Mutating a minibinder against a bacterial STAS/SEC14 domain-containing protein

The target is a bacterial STAS/SEC14 domain-containing protein with the sequence: MKVTFESNQKYILVHAKGKIKPQAAKELFVRLLGFCTDKKIFKVIVDYRDVVGYPTIIDRLDYLKGVDAFHQTYLKLDMPKLRIAYVAPINLEITEPVVVDQREKLSFDSAATHDFESAKKWIMKEST

The starting binder is a 64-residue minibinder: MISNLSKKEKFLAMLRIQGMAQKGKSIKEINEVFSKLGIGKKAKNYDDAYKISFDVLEELVKEQ

The predicted pose of the binder on its target:
């Protein structure tokens, strides 16, 4: 899996390409924490549209729990909460109730969509 | 020498290594940070630096 990080003054764009492995996604999140800390930008779009391989529901739940553990520790260090929009490939179901429920319980703000422009709008919207 | 750093300080230092590797800091410089923290491994390349620091971070979050 090849990953690029770009930033502007408003958000970080992560573009992933190639075959995804479950462990690689967790490693990407940790690299993202490092990049956010360095740039002091905490709004992120993760664009997975060019990734191949379809993770199981179990793999996705394991990912969410794993990255949440890193982020909970990050918050305990008085670091800002992340806001992450995931742009999924069109063939990845993002509405499964168990996955949506776990995503809503994360220690960071998250959303999933198939549309990059929707992700941009959501990432810039302030939570109240 | 610095083996008694708090878990909090180790977590932040490992995130710093992730950022150093991302910015292309030298492997020597990265390994100096590992050495100061009592990490008993040396990176041979940036992939090693990412992997070593990730493994430390993963262990730290498991300890809670």
């Amino acid at each position: 899996m090849k990953v690029t990080f770009e930033s502007n003054q408003k958000y970080i764009l992560v573009h992933a390409k190639g075959k995804i492995k479950p462990q690689a996604a967790k490693e990407l999140f940790v690299r993202l924490l490092g990049f956010c800390t360095d740039k002091k930008i905490f709004k992120v779009i993760v664009d997975y549209r060019d990734v191949v391989g379809y993770p199981t529901i179990i793999d996705r739940l394991d990912y969410l729990k794993g990255v949440d553990a890193f982020h909970q520790t990050y918050l305990k260090l008085d670091m800002p909460k992340l806001r992450i929009a995931y742009v999924a490939p069109i063939n990845l179901e993002i509405t499964e109730p168990v996955v949506v429920d776990q995503r809503e319980k994360l220690s960071f703000d998250s959303a999933a969509t198939h549309d990059f422009e929707s992700a941009k709008k959501w990432i810039m919207k302030e939570s109240t | 020498m610095i083996s008694n750093l708090s878990k909090k300080e180790k977590f932040l230092a490992m995130l710093r290594i992730q950022g150093m590797a991302q910015k292309g800091k030298s492997i020597k410089e990265i390994n100096e940070v590992f050495s100061k923290l009592g990490i008993g491994k040396k990176a041979k390349n940036y992939d090693d630096a990412y992997k070593i620091s990730f493994d430390v971070l993963e262990e730290l979050v498991k300890e809670q």

All structures and outcomes here are computed predictions, and none has been measured in the laboratory.

With the F11M/Q18N/Q22R/L57N variant, binding is expected to fall far below that of the starting design, our first incumbent. In the binder's first helix, M11 keeps the contacts with target T73, Y74 and L77, N18 loses target V30, and R22 trades a hydrogen bond to target R31 for a salt bridge with D38. In the third helix, N57 hydrogen-bonds to target Y74 but puts a polar amide against F70. The new polar links may not repay the lost hydrophobic packing.

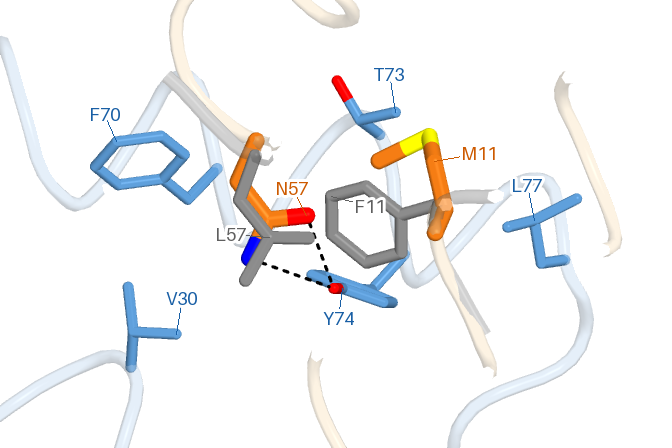
F11→M and L57→N near target F70, T73, Y74 and L77, with old side chains gray, new ones orange and target residues blue. Each close-up shows one of several predicted models, with close polar atoms joined by dashes; the description keeps to bonds found in a majority of the models.

The predicted effect of Q22→V/F54→A on binding is unfavorable. V22 lies against target F5, R31 and F35 but cannot hydrogen-bond to R31. The binder's F54 covers target K26, E27, V30 and F70, whereas alanine reaches none of them reliably. Either loss could be responsible.

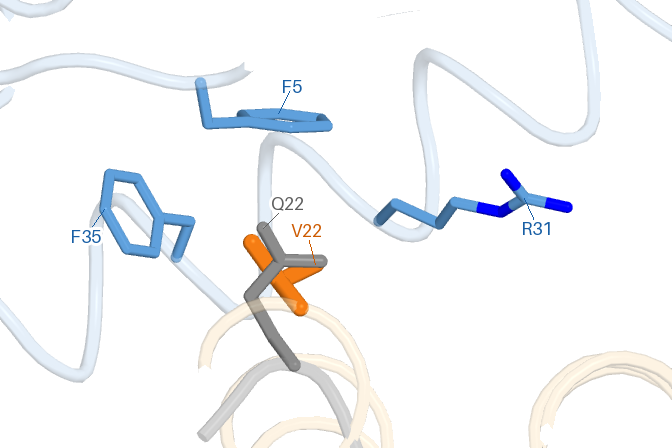
Q22→V beside target F5, R31 and F35.

If L12→A/L15→S/F54→Y/L57→P is introduced, the predicted verdict is severe impairment. No reliable bound structure emerges, so only the old contacts can guide us. Three binder leucines are gone, which touched target L77 (L12), L33 and Y74 (L15), and F70 (L57). Proline may also distort the third helix, and the tyrosine cannot be judged in this company.

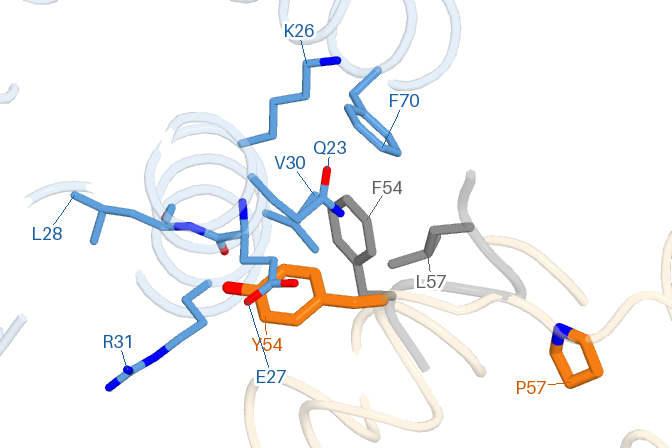
F54→Y and L57→P, overlaid on the earlier design's pose, near target Q23, E27, V30 and F70.

When K8→W/F11→I/Q18→D/Q22→I is applied, modelled binding weakens sharply. W8 extends the contact with target L77 to T73 and K76, but I11 retains only T73. D18 forms a salt bridge with target R31 while giving up V30, and I22 loses the hydrogen bond to R31. A complementary charge is apparently not enough to offset these changes.

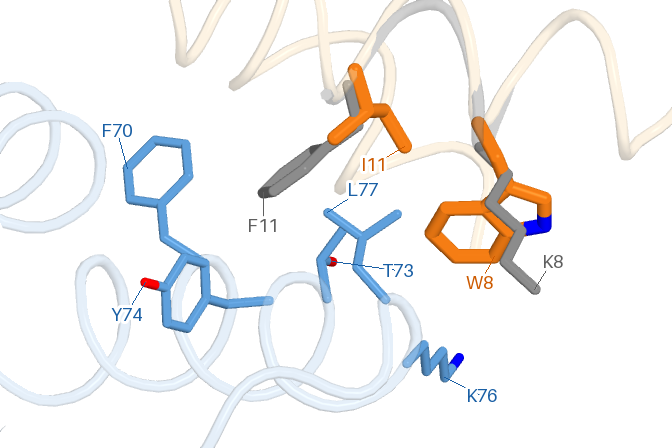
F11→I and K8→W near target T73, Y74, K76 and L77.

F11→W/L12→W/Q18→K/F54→V in the binder is expected to lower affinity greatly. Both tryptophans find target residues to rest on, but K18 brings a positive charge close to target R31, and V54 falls short of F70. The binder's Q22 also loses its hydrogen bond and K23 its salt bridge. Repulsion and a poorer fit are plausible causes.

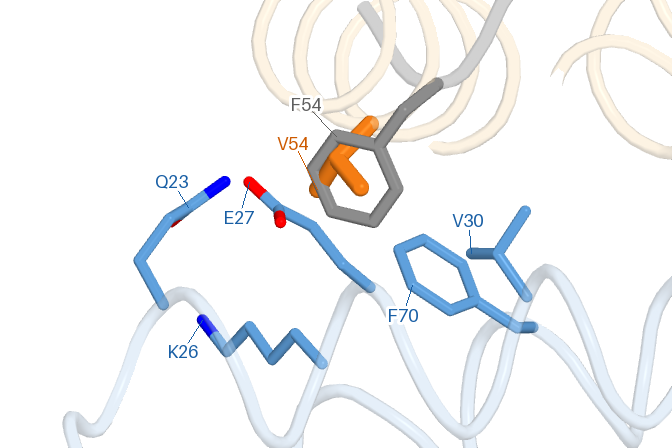
F54→V near target K26, E27, V30 and F70.

With L12→R/K23→E, binding is expected to stay about level with the incumbent. R12 only grazes target L77, and E23 replaces a salt bridge to target D38 with a like-charge encounter. The binder's R16 pairs with D38 instead, which may cushion the reversal. Without a gain, neither mutation is kept.

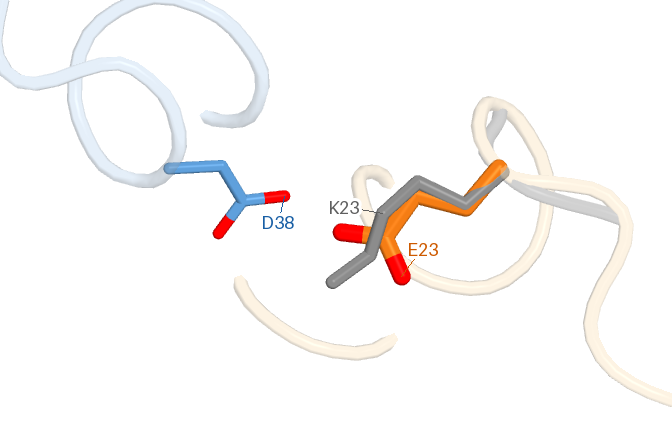
K23→E beside target D38.

The predicted effect of L15→F/K23→P is essentially null. F15 holds target L33 and Y74 and adds L77, while P23 lets go of D38. Nearby, the binder's Q22 loses its contacts, but its Q18 gains a backbone hydrogen bond to target R31. Gains and losses may cancel, and the incumbent stays.

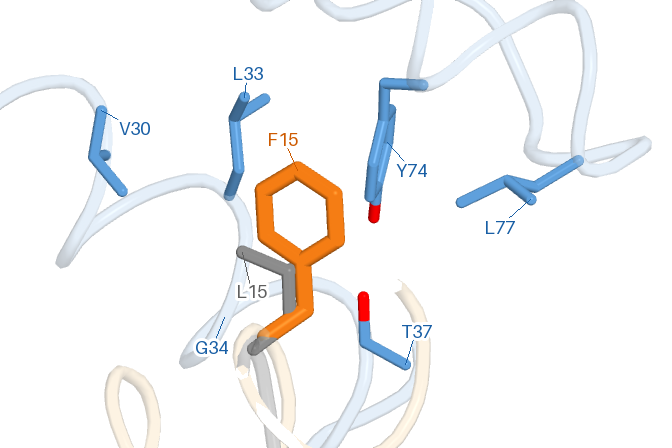
L15→F among target L33, Y74 and L77.

If F11→A/F54→Y is introduced, the predicted verdict is improvement. A11 touches only target L77, giving up T73 and Y74. Y54 preserves the ring's contacts with target K26, E27, V30 and F70 and adds a hydrogen bond to Q23, while the binder's L57 now reaches V30. The hydroxyl is an attractive explanation, though removing bulk at position 11 may also help the helices settle. This variant becomes the incumbent.

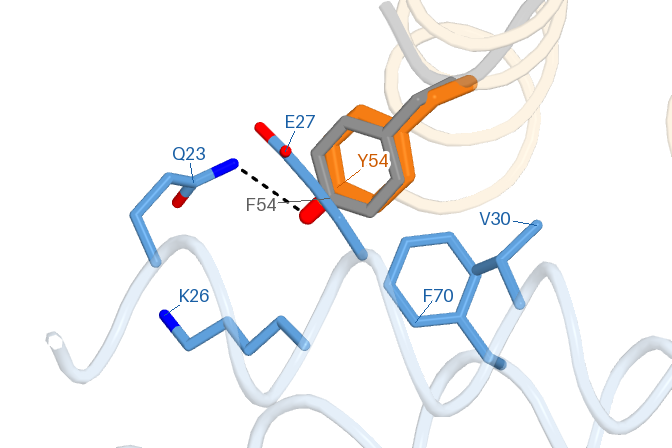
F54→Y near target Q23, K26, E27, V30 and F70.

When K8→E/E58→D is applied, predicted binding weakens markedly. E8 still rests on target L77 and D58 on F70, so the contacts do not explain the drop. Aspartate's poor helix propensity or the added negative charge might contribute.

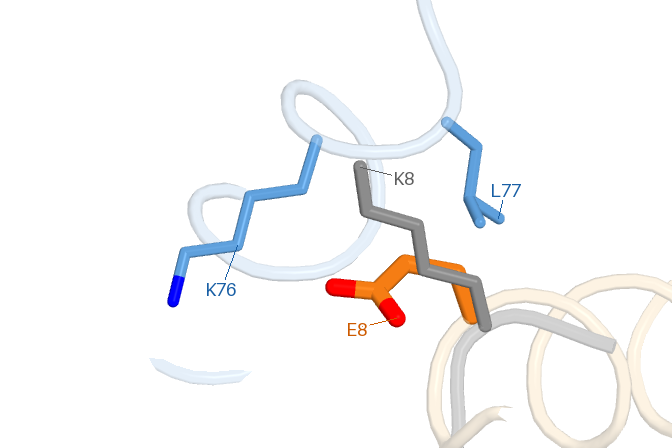
K8→E near target K76 and L77.

L12→H/Q18→E in the binder is expected to lower affinity. H12 makes only glancing contact with target Y74 and L77. E18 forms a salt bridge with target R31 and reaches G34 and F35, but leaves V30, and the binder's Q22 loses its hydrogen bond to R31. As with aspartate earlier, an acid here may simply displace useful interactions.

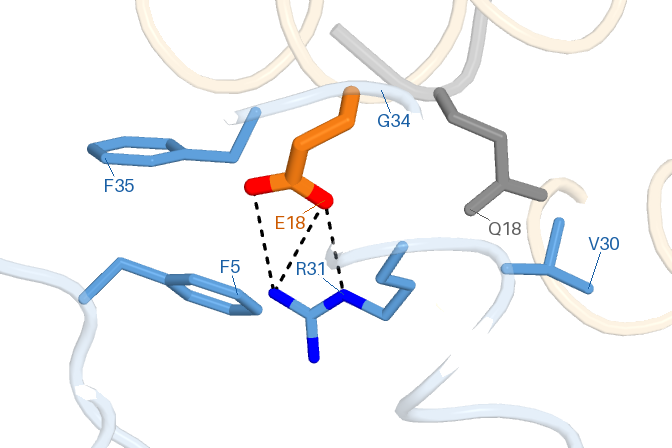
Q18→E near target V30, R31, G34 and F35.

With L12→R/G19→A/Y50→H/L57→F, binding is expected to increase over the incumbent. R12 and H50 maintain their predecessors' contacts with target L77 and R31, respectively. Where glycine only brushed target G34, A19 rests on D38, and alanine generally steadies a helix. F57 adds target L33 and T73 to the leucine's V30 and F70. Fuller coverage of this largely hydrophobic patch is a likely contributor, although no mutation is isolated. All four pass into the new incumbent.

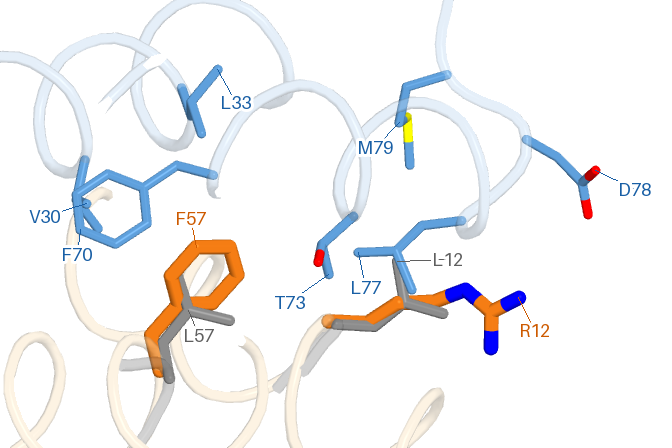
L57→F and L12→R near target V30, L33, F70, T73 and L77.

The predicted effect of R12→H/F57→Y is about neutral. H12 is only loosely in touch with target L77 and M79. Y57 keeps all of the phenylalanine's partners and adds hydrogen bonding to the target backbone at F70 and Y74. The site seems to accept either ring, and the incumbent stands.

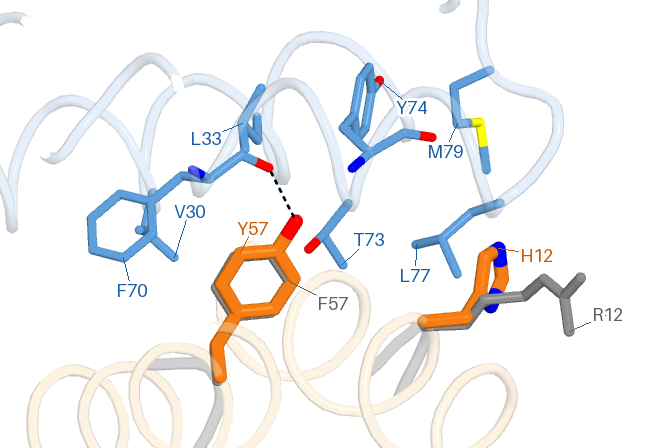
F57→Y and R12→H near target L33, F70, Y74 and L77.

If L15→N/A19→S/K23→Y/V61→K is introduced, binding is predicted to suffer badly, and the complex cannot be modelled with confidence. In the incumbent, L15 lies on target L33 and Y74, A19 and K23 meet D38, and V61 covers A69, F70 and T73. Since position 23 has tolerated other changes, polar groups at the hydrophobic positions 15 and 61 are the stronger suspects.

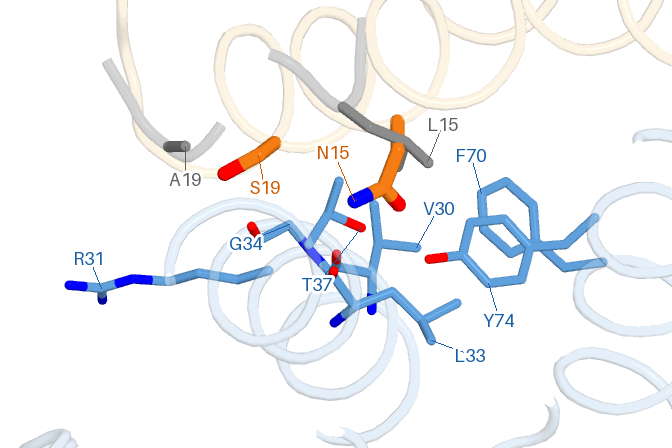
L15→N and A19→S near target L33, G34 and Y74.

When Q18→P/A19→Q/F57→Y/E58→L is applied, the predicted interaction weakens drastically, leaving no trustworthy bound arrangement. Y57 has already been tolerated, which points to the other mutations. Proline removes the glutamine that lay on target V30 and R31 and may kink the first helix. Q19 could crowd target D38, and L58 alters a contact with F70.

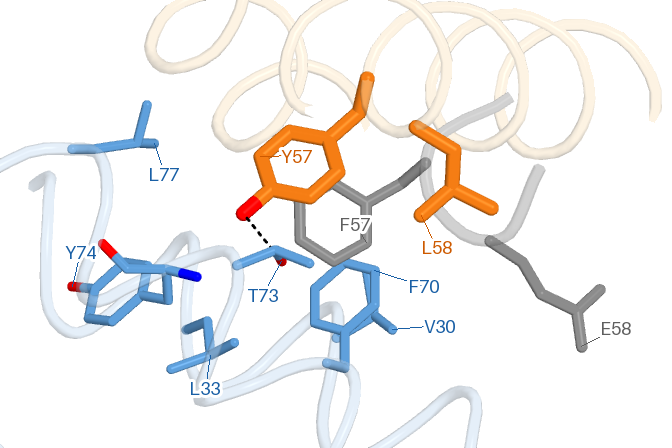
F57→Y and E58→L near target V30, L33, F70 and Y74.

V33→S/G40→S/S53→A/F57→A in the binder is expected to cut affinity steeply. Binder positions 33 (second helix), 40 (a loop) and 53 (third helix) have no lasting target contact before or after. A57 merely skims target F70 and Y74, abandoning V30, L33 and T73. Losing the ring is the most direct explanation, though the other mutations could affect the fold.

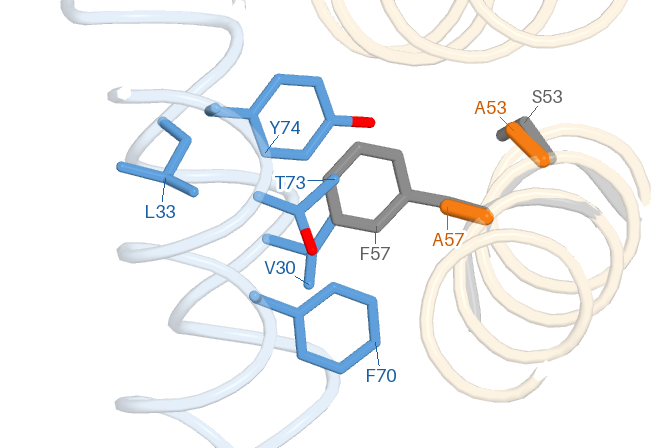
F57→A and S53→A near target V30, L33, F70 and T73.

With K8→F/Q18→L/Y54→W/Q64→M, binding is expected to drop far below the incumbent, and the binder's placement becomes uncertain. W54 lacks the hydroxyl that bonded to target Q23 and may be too large for the site. The other mutations put hydrophobic side chains where polar ones met target L77 (K8), V30 and R31 (Q18) and, faintly, T73 and K76 (Q64). Their separate effects are unknown.

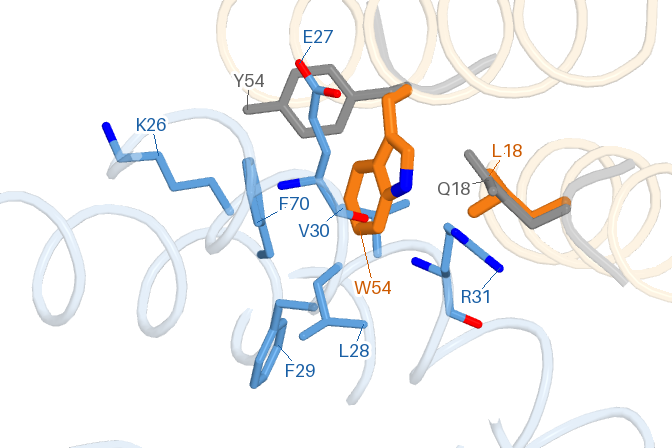
Y54→W and Q18→L, overlaid on the earlier design's pose, near target K26, E27, V30 and R31.

The predicted effect of F57→L/V61→P is strongly unfavorable, again without a dependable complex. Leucine covers less than phenylalanine did, but it served at position 57 in earlier incumbents. Proline is therefore the likelier culprit, as it replaces the valine on target A69, F70 and T73 and disrupts helical hydrogen bonding.

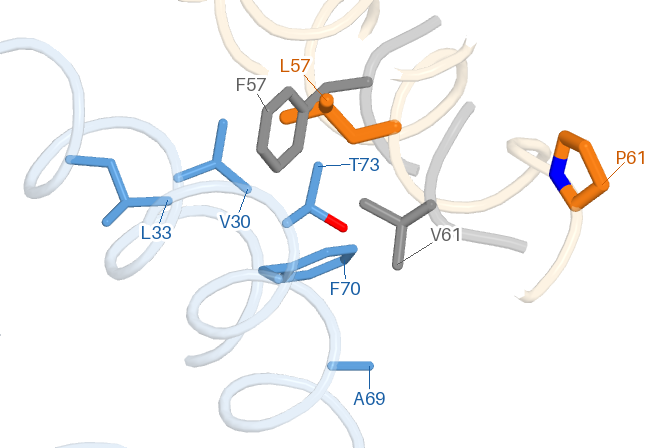
F57→L and V61→P near target V30, A69, F70 and T73.

The best design overall carries F11→A/L12→R/G19→A/Y50→H/F54→Y/L57→F and is predicted, with a confidently modelled interface, to bind far better than the start: MISNLSKKEKARAMLRIQAMAQKGKSIKEINEVFSKLGIGKKAKNYDDAHKISYDVFEELVKEQ

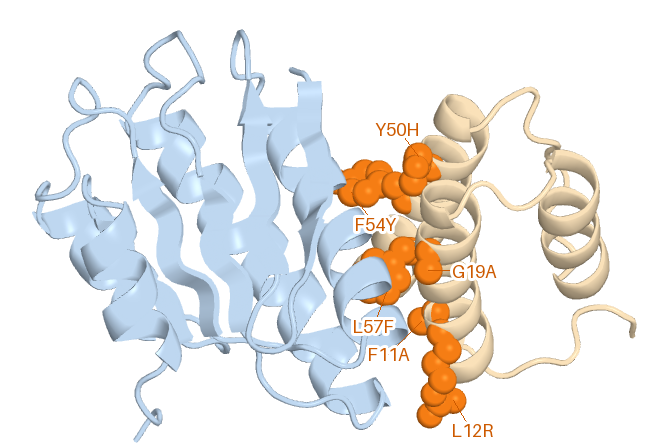
The final complex, with the target pale blue, the binder pale orange and the side chains that differ from the start as orange spheres.

The predictions favor a binder whose third helix covers the target's hydrophobic patch around V30, L33 and F70. That means tyrosine at binder position 54, within reach of target Q23, phenylalanine or tyrosine at 57, and valine at 61. In the final model, the binder's K51 adds a salt bridge to target E27.

On the first helix, they favor leucine or phenylalanine at 15, against target L33 and Y74, and glutamines at 18 and 22 around target R31. Alanine suits positions 11 and 19, while 12 and 23 appear more forgiving. K8 and E58 are best retained, for reasons the contacts leave open.

The predictions argue against small side chains at 54 or 57, polar ones at 15 or 61, charges at 18, and proline at 18, 57 or 61. These lessons come from combined mutations, so each is an inference, but repeatedly an extra salt bridge or hydrogen bond fails to rescue a variant that gives up packing.